Side-chain substitutions in a nanobody against an S24/S26 family peptidase

Target, an S24/S26 family peptidase from Actinomycetes: MGLARVVGASMQPTLRAGDLLLVSYRRPPAVGGLVVARFADGTIAVKRAAEERQTRTGEPGWWLLSDNAAEGVDSRHRGVVGHAEVIAVPLARLWPRPRLL

Starting nanobody: EVQLLESGGGLVQPGGSLRLSCAASGFISPATLESWVRQAPGKGPEWVSGIFVSSGDAYYAASVKGRFTISRDNSKNTLYLQMNSLRAEDTAVYYCARHTLYGGRLYGAPRGQGTLVTVSS

Folding the sequences together gives this model.
Amino acid sequence: MGLARVVGASMQPTLRAGDLLLVSYRRPPAVGGLVVARFADGTIAVKRAAEERQTRTGEPGWWLLSDNAAEGVDSRHRGVVGHAEVIAVPLARLWPRPRLL
Amino acid sequence: EVQLLESGGGLVQPGGSLRLSCAASGFISPATLESWVRQAPGKGPEWVSGIFVSSGDAYYAASVKGRFTISRDNSKNTLYLQMNSLRAEDTAVYYCARHTLYGGRLYGAPRGQGTLVTVSS
């Protein structure tokens, strides 16, 4: 288990900057669920795992999207994100308003 | 019934130290995360620090990192916040918060009355 703090507006209205998330490092991602992932530029971000796809080399990965389509960099810009780049799965927002995710 | 009881607040000069305590009672399941939250007069609440009960891993807001230390005594089921190098902006009512993730559900405890920390020259 770990904590992650949301930065930026890319996941509005689902998550807002400053939201504190409880994350699991061991839970597998689910289609339609949230993930914490590393993009190729080194950026770590929370995104929606919209669907499973293959990378350019044929490896399994995720098509990751911002919930706020006007904000942030996601798979529309950077392509499919491999399974090894998924760091954690958010389980709940604990702060400021607790909610299961 | 579950209860959280904060104590240890008081009046202190800038640069001083205080240790806050939070006693927990009435809970059936162990907490997943225990936290300190503060609310300054006329401001919204601010999350300050949290600790995972099973691992002891601690987290801090940037505004207090390096000055505050969260800890707990498992045998007493008591959460602590050691506050050093206190500043006027640390003046607030401090509350503890408790979250349990169990059976796929998230449980939060009602907060206590808090304990007032006043940092004044």
């Amino acid at each position: 288990m770990g904590l992650a703090r949301v930065v930026g507006a890319s996941m509005q209205p689902t998550l807002r900057a400053g939201d504190l998330l409880l994350v699991s490092y061991r839970r597998p991602p689910a289609v339609g669920g949230l993930v914490v992932a590393r993009f190729a530029d080194g950026t770590i971000a929370v995104k929606r795992a919209a669907e499973e796809r293959q990378t350019r080399t044929g490896e399994p990965g995720w098509w990751l999207l911002s919930d706020n389509a006007a904000e942030g960099v996601d798979s529309r810009h950077r392509g499919v994100v491999g399974h090894a780049e998924v760091i954690a799965v958010p389980l709940a927002r604990l702060w400021p308003r607790p909610r299961l995710l | 019934e579950v209860q959280l009881l904060e104590s240890g607040g008081g009046l202190v000069q800038p640069g001083g130290s205080l240790r806050l305590s939070c006693a927990a009672s009435g809970f059936i399941s162990p907490a997943t995360l225990e936290s300190w939250v503060r609310q300054a007069p006329g401001k919204g609440p601010e999350w300050v620090s949290g600790i995972f009960v099973s691992s002891g891993d601690a987290y801090y807001a940037a505004s207090v990192k390096g000055r505050f230390t969260i800890s707990r005594d498992n045998s007493k089921n008591t959460l602590y916040l050691q506050m050093n190098s206190l500043r006027a902006e640390d003046t607030a009512v401090y509350y503890c918060a408790r979250h349990t993730l169990y059976g796929g559900r998230l449980y939060g405890a009602p907060r206590g009355q808090g304990t007032l920390v006043t940092v004044s020259s």

The target site was largely hydrophobic, comprising strand residues G2, L3, L20, L22 and L91 to W95, and loop residues M1 and P98 to L100. The nanobody's framework residues V37, P45 and W47 gathered around target W95, while its CDR loops lay mainly against the site's leucines.

Numbering runs sequentially along each chain, and residues below belong to the binder unless marked as the target's. All structures and binding outcomes were computed rather than measured. Each step modified the template, meaning the best design up to that point.

1. Under A31->I/F52->L/H99->I, predicted affinity moved upward, and this variant became the template. In CDR1, I31 reached target L22, where alanine had made no steady contact. In CDR3, I99 kept target L94 and added P98. In CDR2, L52 held target G2 and L3 but gave up M1 and L22. Added hydrophobic packing probably helped, though no single substitution could be credited.

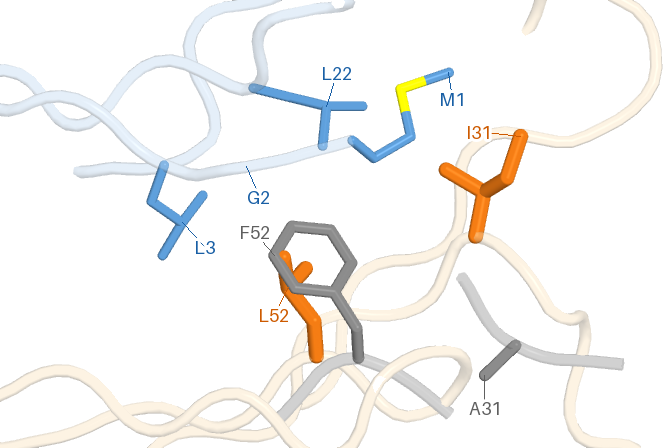
F52->L and A31->I near target M1, G2, L3 and L22, with old side chains gray, new ones orange and target residues blue. Throughout, dashed lines are the polar contacts of just the one model drawn; some don't hold up in repeat predictions, and the text doesn't count them.

2. The computation for L33->N/L106->F gave far weaker binding, with no reliable placement of the nanobody. L33 in CDR1 had bridged target L3 and L94, and L106 in CDR3 had rested against target A92, P98, R99 and L100. A polar amide between leucines, an ill-fitting ring, or both may have been responsible.

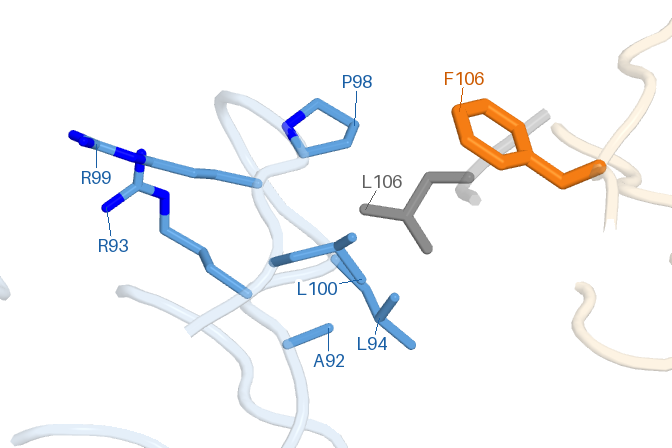
L106->F overlaid on the template's pose, near target A92 to L94 and P98 to L100.

3. The Y59->R/G104->R variant's modelled grip was looser than before. In CDR2, arginine preserved the tyrosine's packing and backbone hydrogen bond with target L3 and added target L20. Position 104 in CDR3 only grazed target L100 either way. Despite other added contacts, P45 left target W95, and the extra charges may have suited this nonpolar surface poorly.

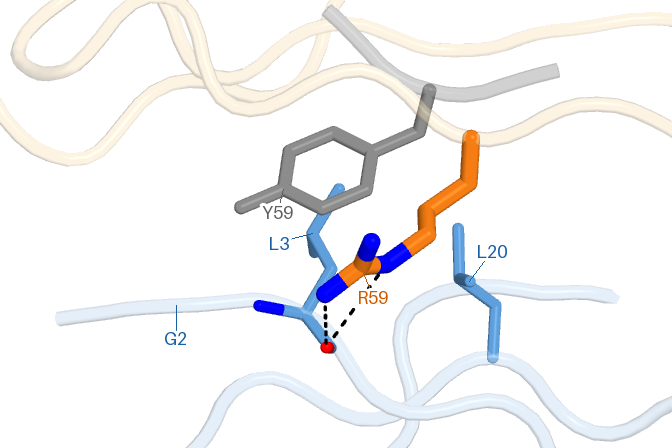
Y59->R beside target G2, L3 and L20.

4. The predicted outcome for I99->F, compared with the template, was a loss. The ring met target L94 and P98 as isoleucine had, but neighboring contacts shifted: L106 traded target A92 for L94, and L101 reached target L91. This suggested that a compact aliphatic side chain fitted better.

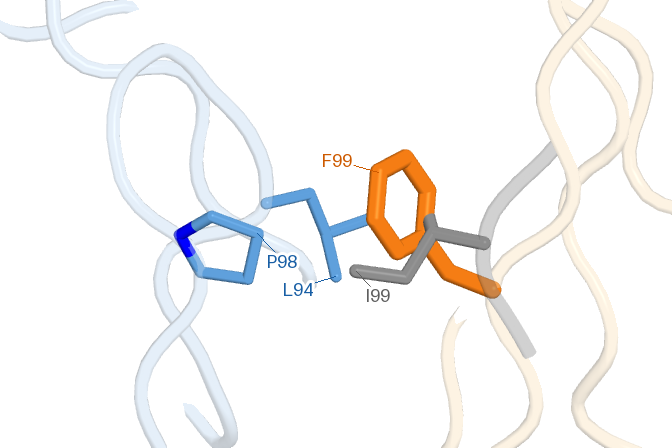
I99->F beside target L94 and P98.

5. Under Y59->M, computed affinity moved downward. Methionine touched target A4 and R5 as well as L3, but the hydrogen bond to the target backbone disappeared, as did I99's contact with target L94. The wider reach apparently did not repay those losses.

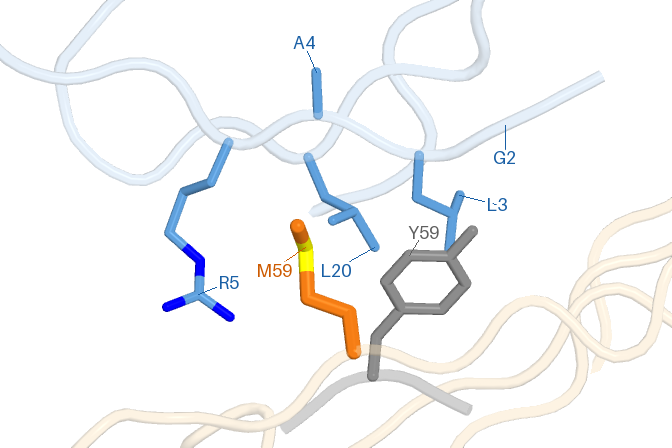
Y59->M among target G2, L3, A4, R5 and L20.

6. Much weaker binding was computed for L33->T/R105->W/L106->I, and no dependable complex emerged. R105 in CDR3 had only brushed target L100, whereas both leucines had been well engaged. Threonine and isoleucine branch close to the backbone and may have failed to reproduce that packing, although the bulky tryptophan could also have interfered.

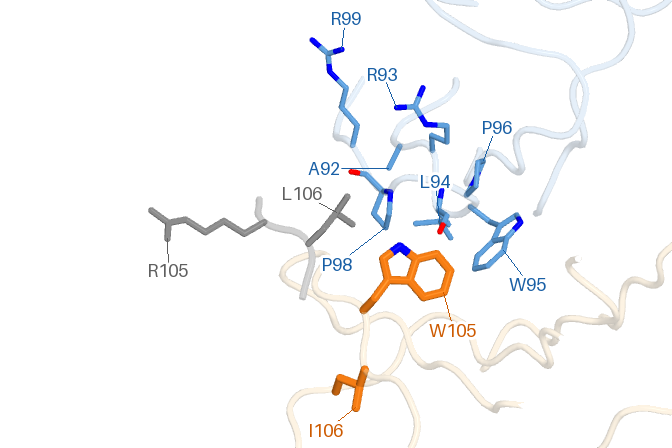
L106->I and R105->W overlaid on the template's pose, near target A92 to P96, P98 and R99.

7. The L52->T variant's predicted grip was far looser, and its position on the target was uncertain. Leucine had covered target G2 and L3. Since this substitution stood alone, it suggested that a short, polar side chain could not supply the nonpolar cover needed there.

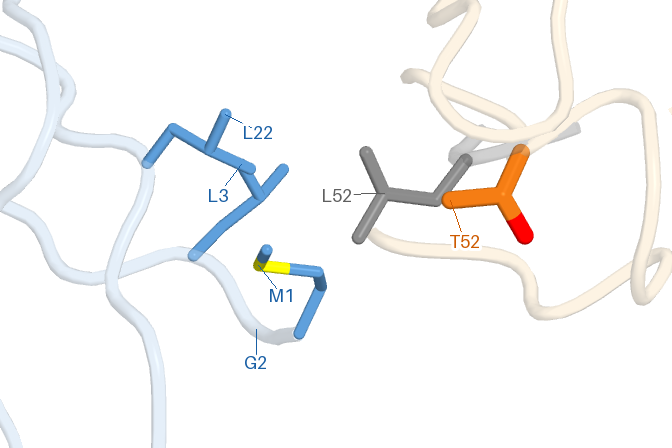
L52->T near target M1, G2, L3 and L22.

8. For L33->V/Y59->F/L106->W, the modelled outcome was a large loss, with no trustworthy binding arrangement. Valine shortened the side chain between target L3 and L94, phenylalanine removed Y59's hydroxyl, and tryptophan added bulk where leucine had met the target's P98 loop. Any of these could have contributed.

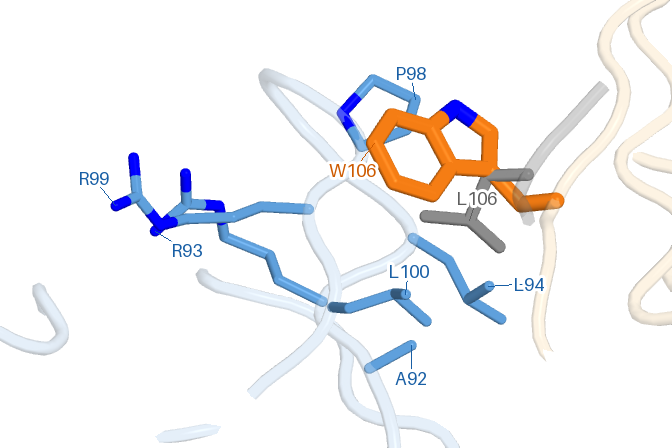
L106->W near target A92 to L94 and P98 to L100.

9. Under L52->S/Y59->I/L106->M, expected affinity fell sharply, and the nanobody could not be placed with confidence. All three original residues had contacted the target. By analogy with step 7, a small, polar serine facing target G2 and L3 might have been enough to cause the drop.

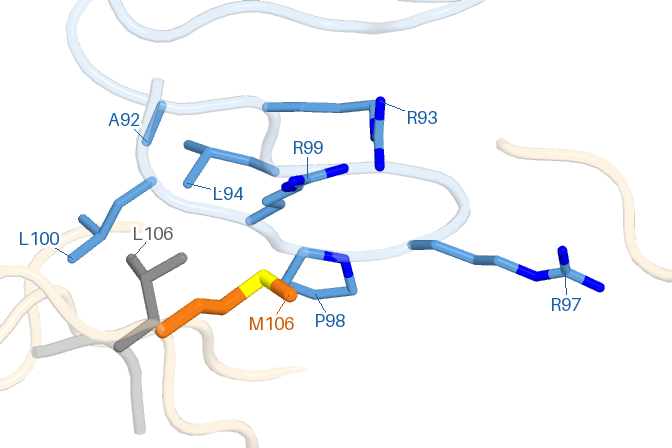
L106->M overlaid on the template's pose, near target A92 to L94 and R97 to L100.

10. The computation for I99->Y/L101->I gave weaker binding. Tyrosine retained target L94 and P98, and I101 in CDR3 settled against target L100, which leucine had only skimmed. As in step 4, a ring at 99 coincided with L106 leaving target A92, perhaps reflecting a poorer fit of the loop.

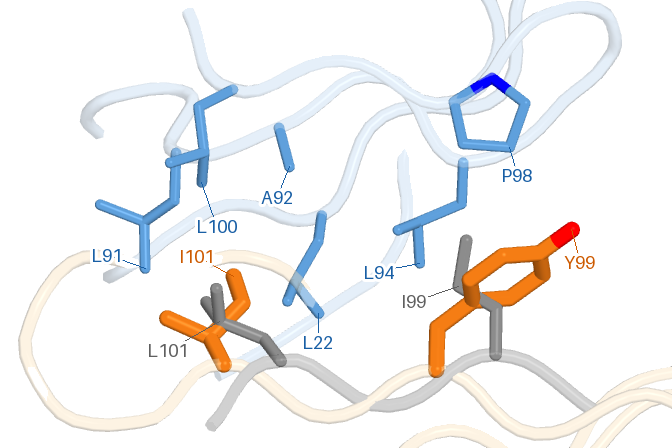
I99->Y/L101->I among target L22, L91, A92, L94, P98 and L100.

11. The I31->M/I99->Y/L106->M variant's computed grip was looser than the template's. Position 31 switched from target L22 to M1, position 99 lost target L94, and position 106 lost target A92. New contacts from L101 apparently did not compensate. The complex remained defined, so M106 alone was unlikely to explain step 9.

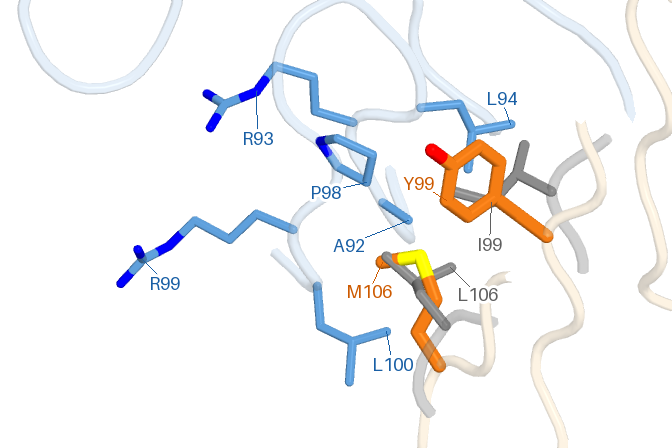
L106->M and I99->Y near target A92 to L94 and P98 to L100.

12. The predicted outcome for L52->N was a large loss, leaving no credible bound structure. Asparagine is close to leucine in size, so polarity against target G2 and L3 was the likelier problem, in agreement with the threonine and serine variants.

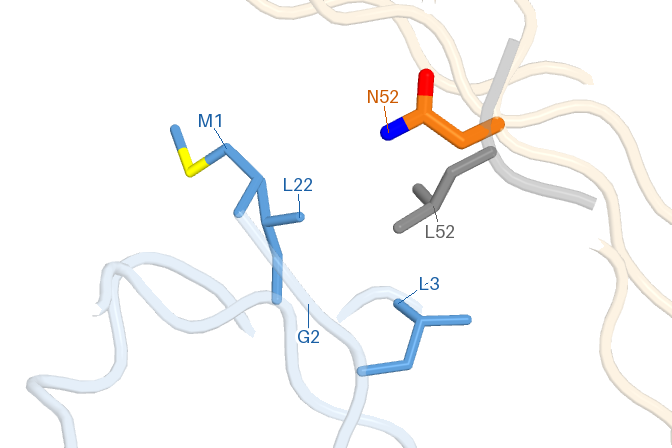
L52->N near target M1, G2, L3 and L22.

13. Under L33->F/L52->H, modelled affinity dropped steeply. F33 kept target L3 and L94 and added L22, but H52 made no lasting contact. Withdrawing leucine from target G2 and L3 again seemed the main cost.

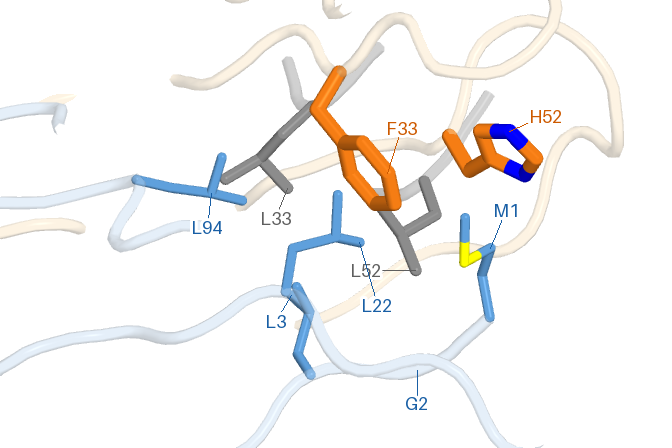
L33->F/L52->H among target M1, G2, L3, L22 and L94.

14. Essentially unaltered binding was computed for L33->F/S54->D, and the template was kept. F33 met target L3 and L94 just as leucine had, while position 54 in CDR2 made no steady contact in either form. A ring at 33 thus appeared tolerable, further implicating histidine in step 13.

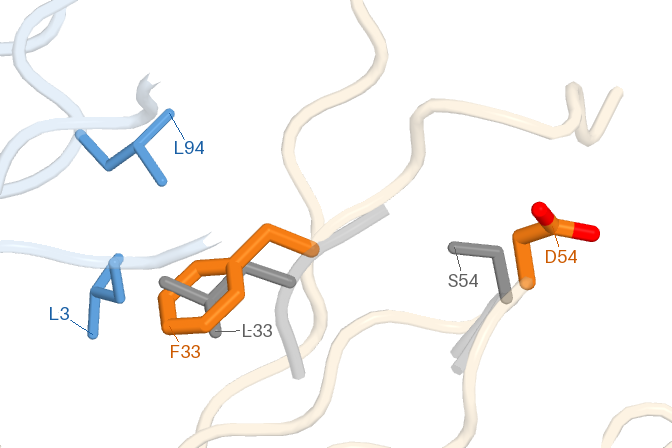
L33->F/S54->D with target L3 and L94.

15. The L33->W/L52->F variant's predicted grip was tighter than before, and it became the template. W33 offered a broader surface to target L3 and L94. F52, the starting residue, kept target G2 and exchanged L3 for L22, while I31 gained target M1. The two aromatics plausibly covered this patch more fully, but their contributions were not separated.

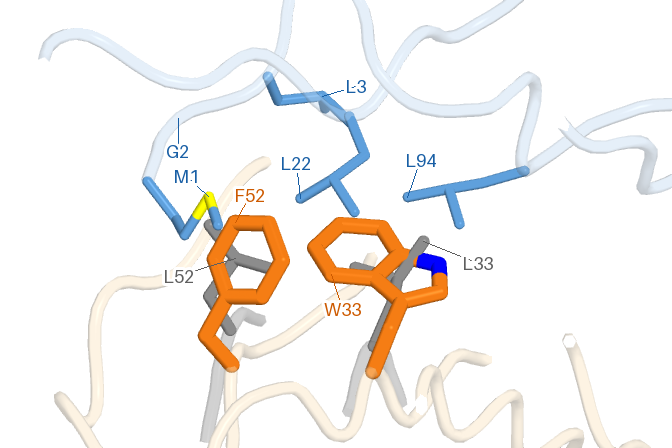
L33->W/L52->F among target M1, G2, L3, L22 and L94.

16. The computed outcome for G108->V, against the new template, was a gain, and the substitution was retained. Glycine in CDR3 had made no steady contact, whereas valine lay against target P98. This added nonpolar packing probably outweighed L106's loss of target A92.

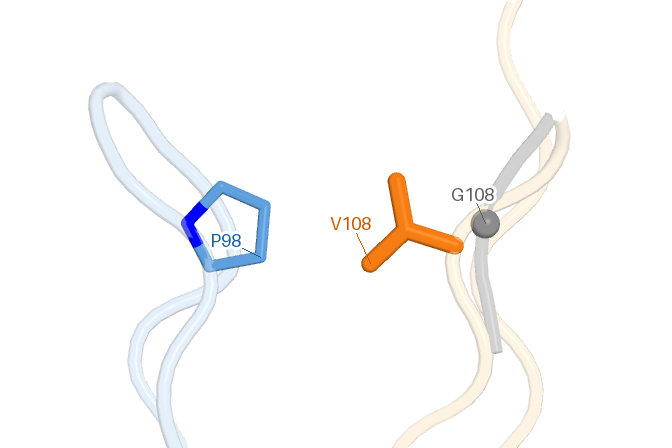
G108->V beside target P98.

The best design carried A31->I/L33->W/H99->I/G108->V. It was predicted to bind far better than the start, with moderate confidence in the modelled interface.

Final nanobody: EVQLLESGGGLVQPGGSLRLSCAASGFISPITWESWVRQAPGKGPEWVSGIFVSSGDAYYAASVKGRFTISRDNSKNTLYLQMNSLRAEDTAVYYCARITLYGGRLYVAPRGQGTLVTVSS

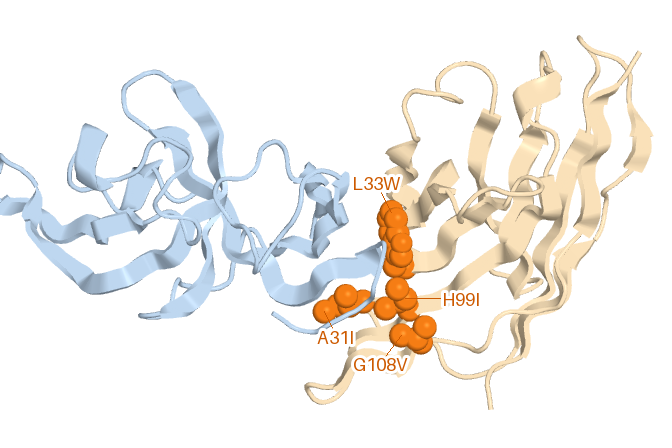
The final complex, with the target pale blue, the binder pale orange and side chains that differ from the start as orange spheres.

Overall, the predictions favored broad hydrophobic cover. On one side, I31 and F52 covered target M1, G2 and L22, with Y59 against target L3 and a large nonpolar residue at 33, tryptophan in the best design, bridging target L3 and L94. On the other, aliphatic I99, L106 and V108 clustered around target P98, while the unvaried V37, P45 and W47 held target W95. The predictions argued most clearly against polar residues at 52, and also against rings at 99 and replacing Y59. Smaller residues at 33 and replacements for L106 fared poorly too, though only in combination with other substitutions.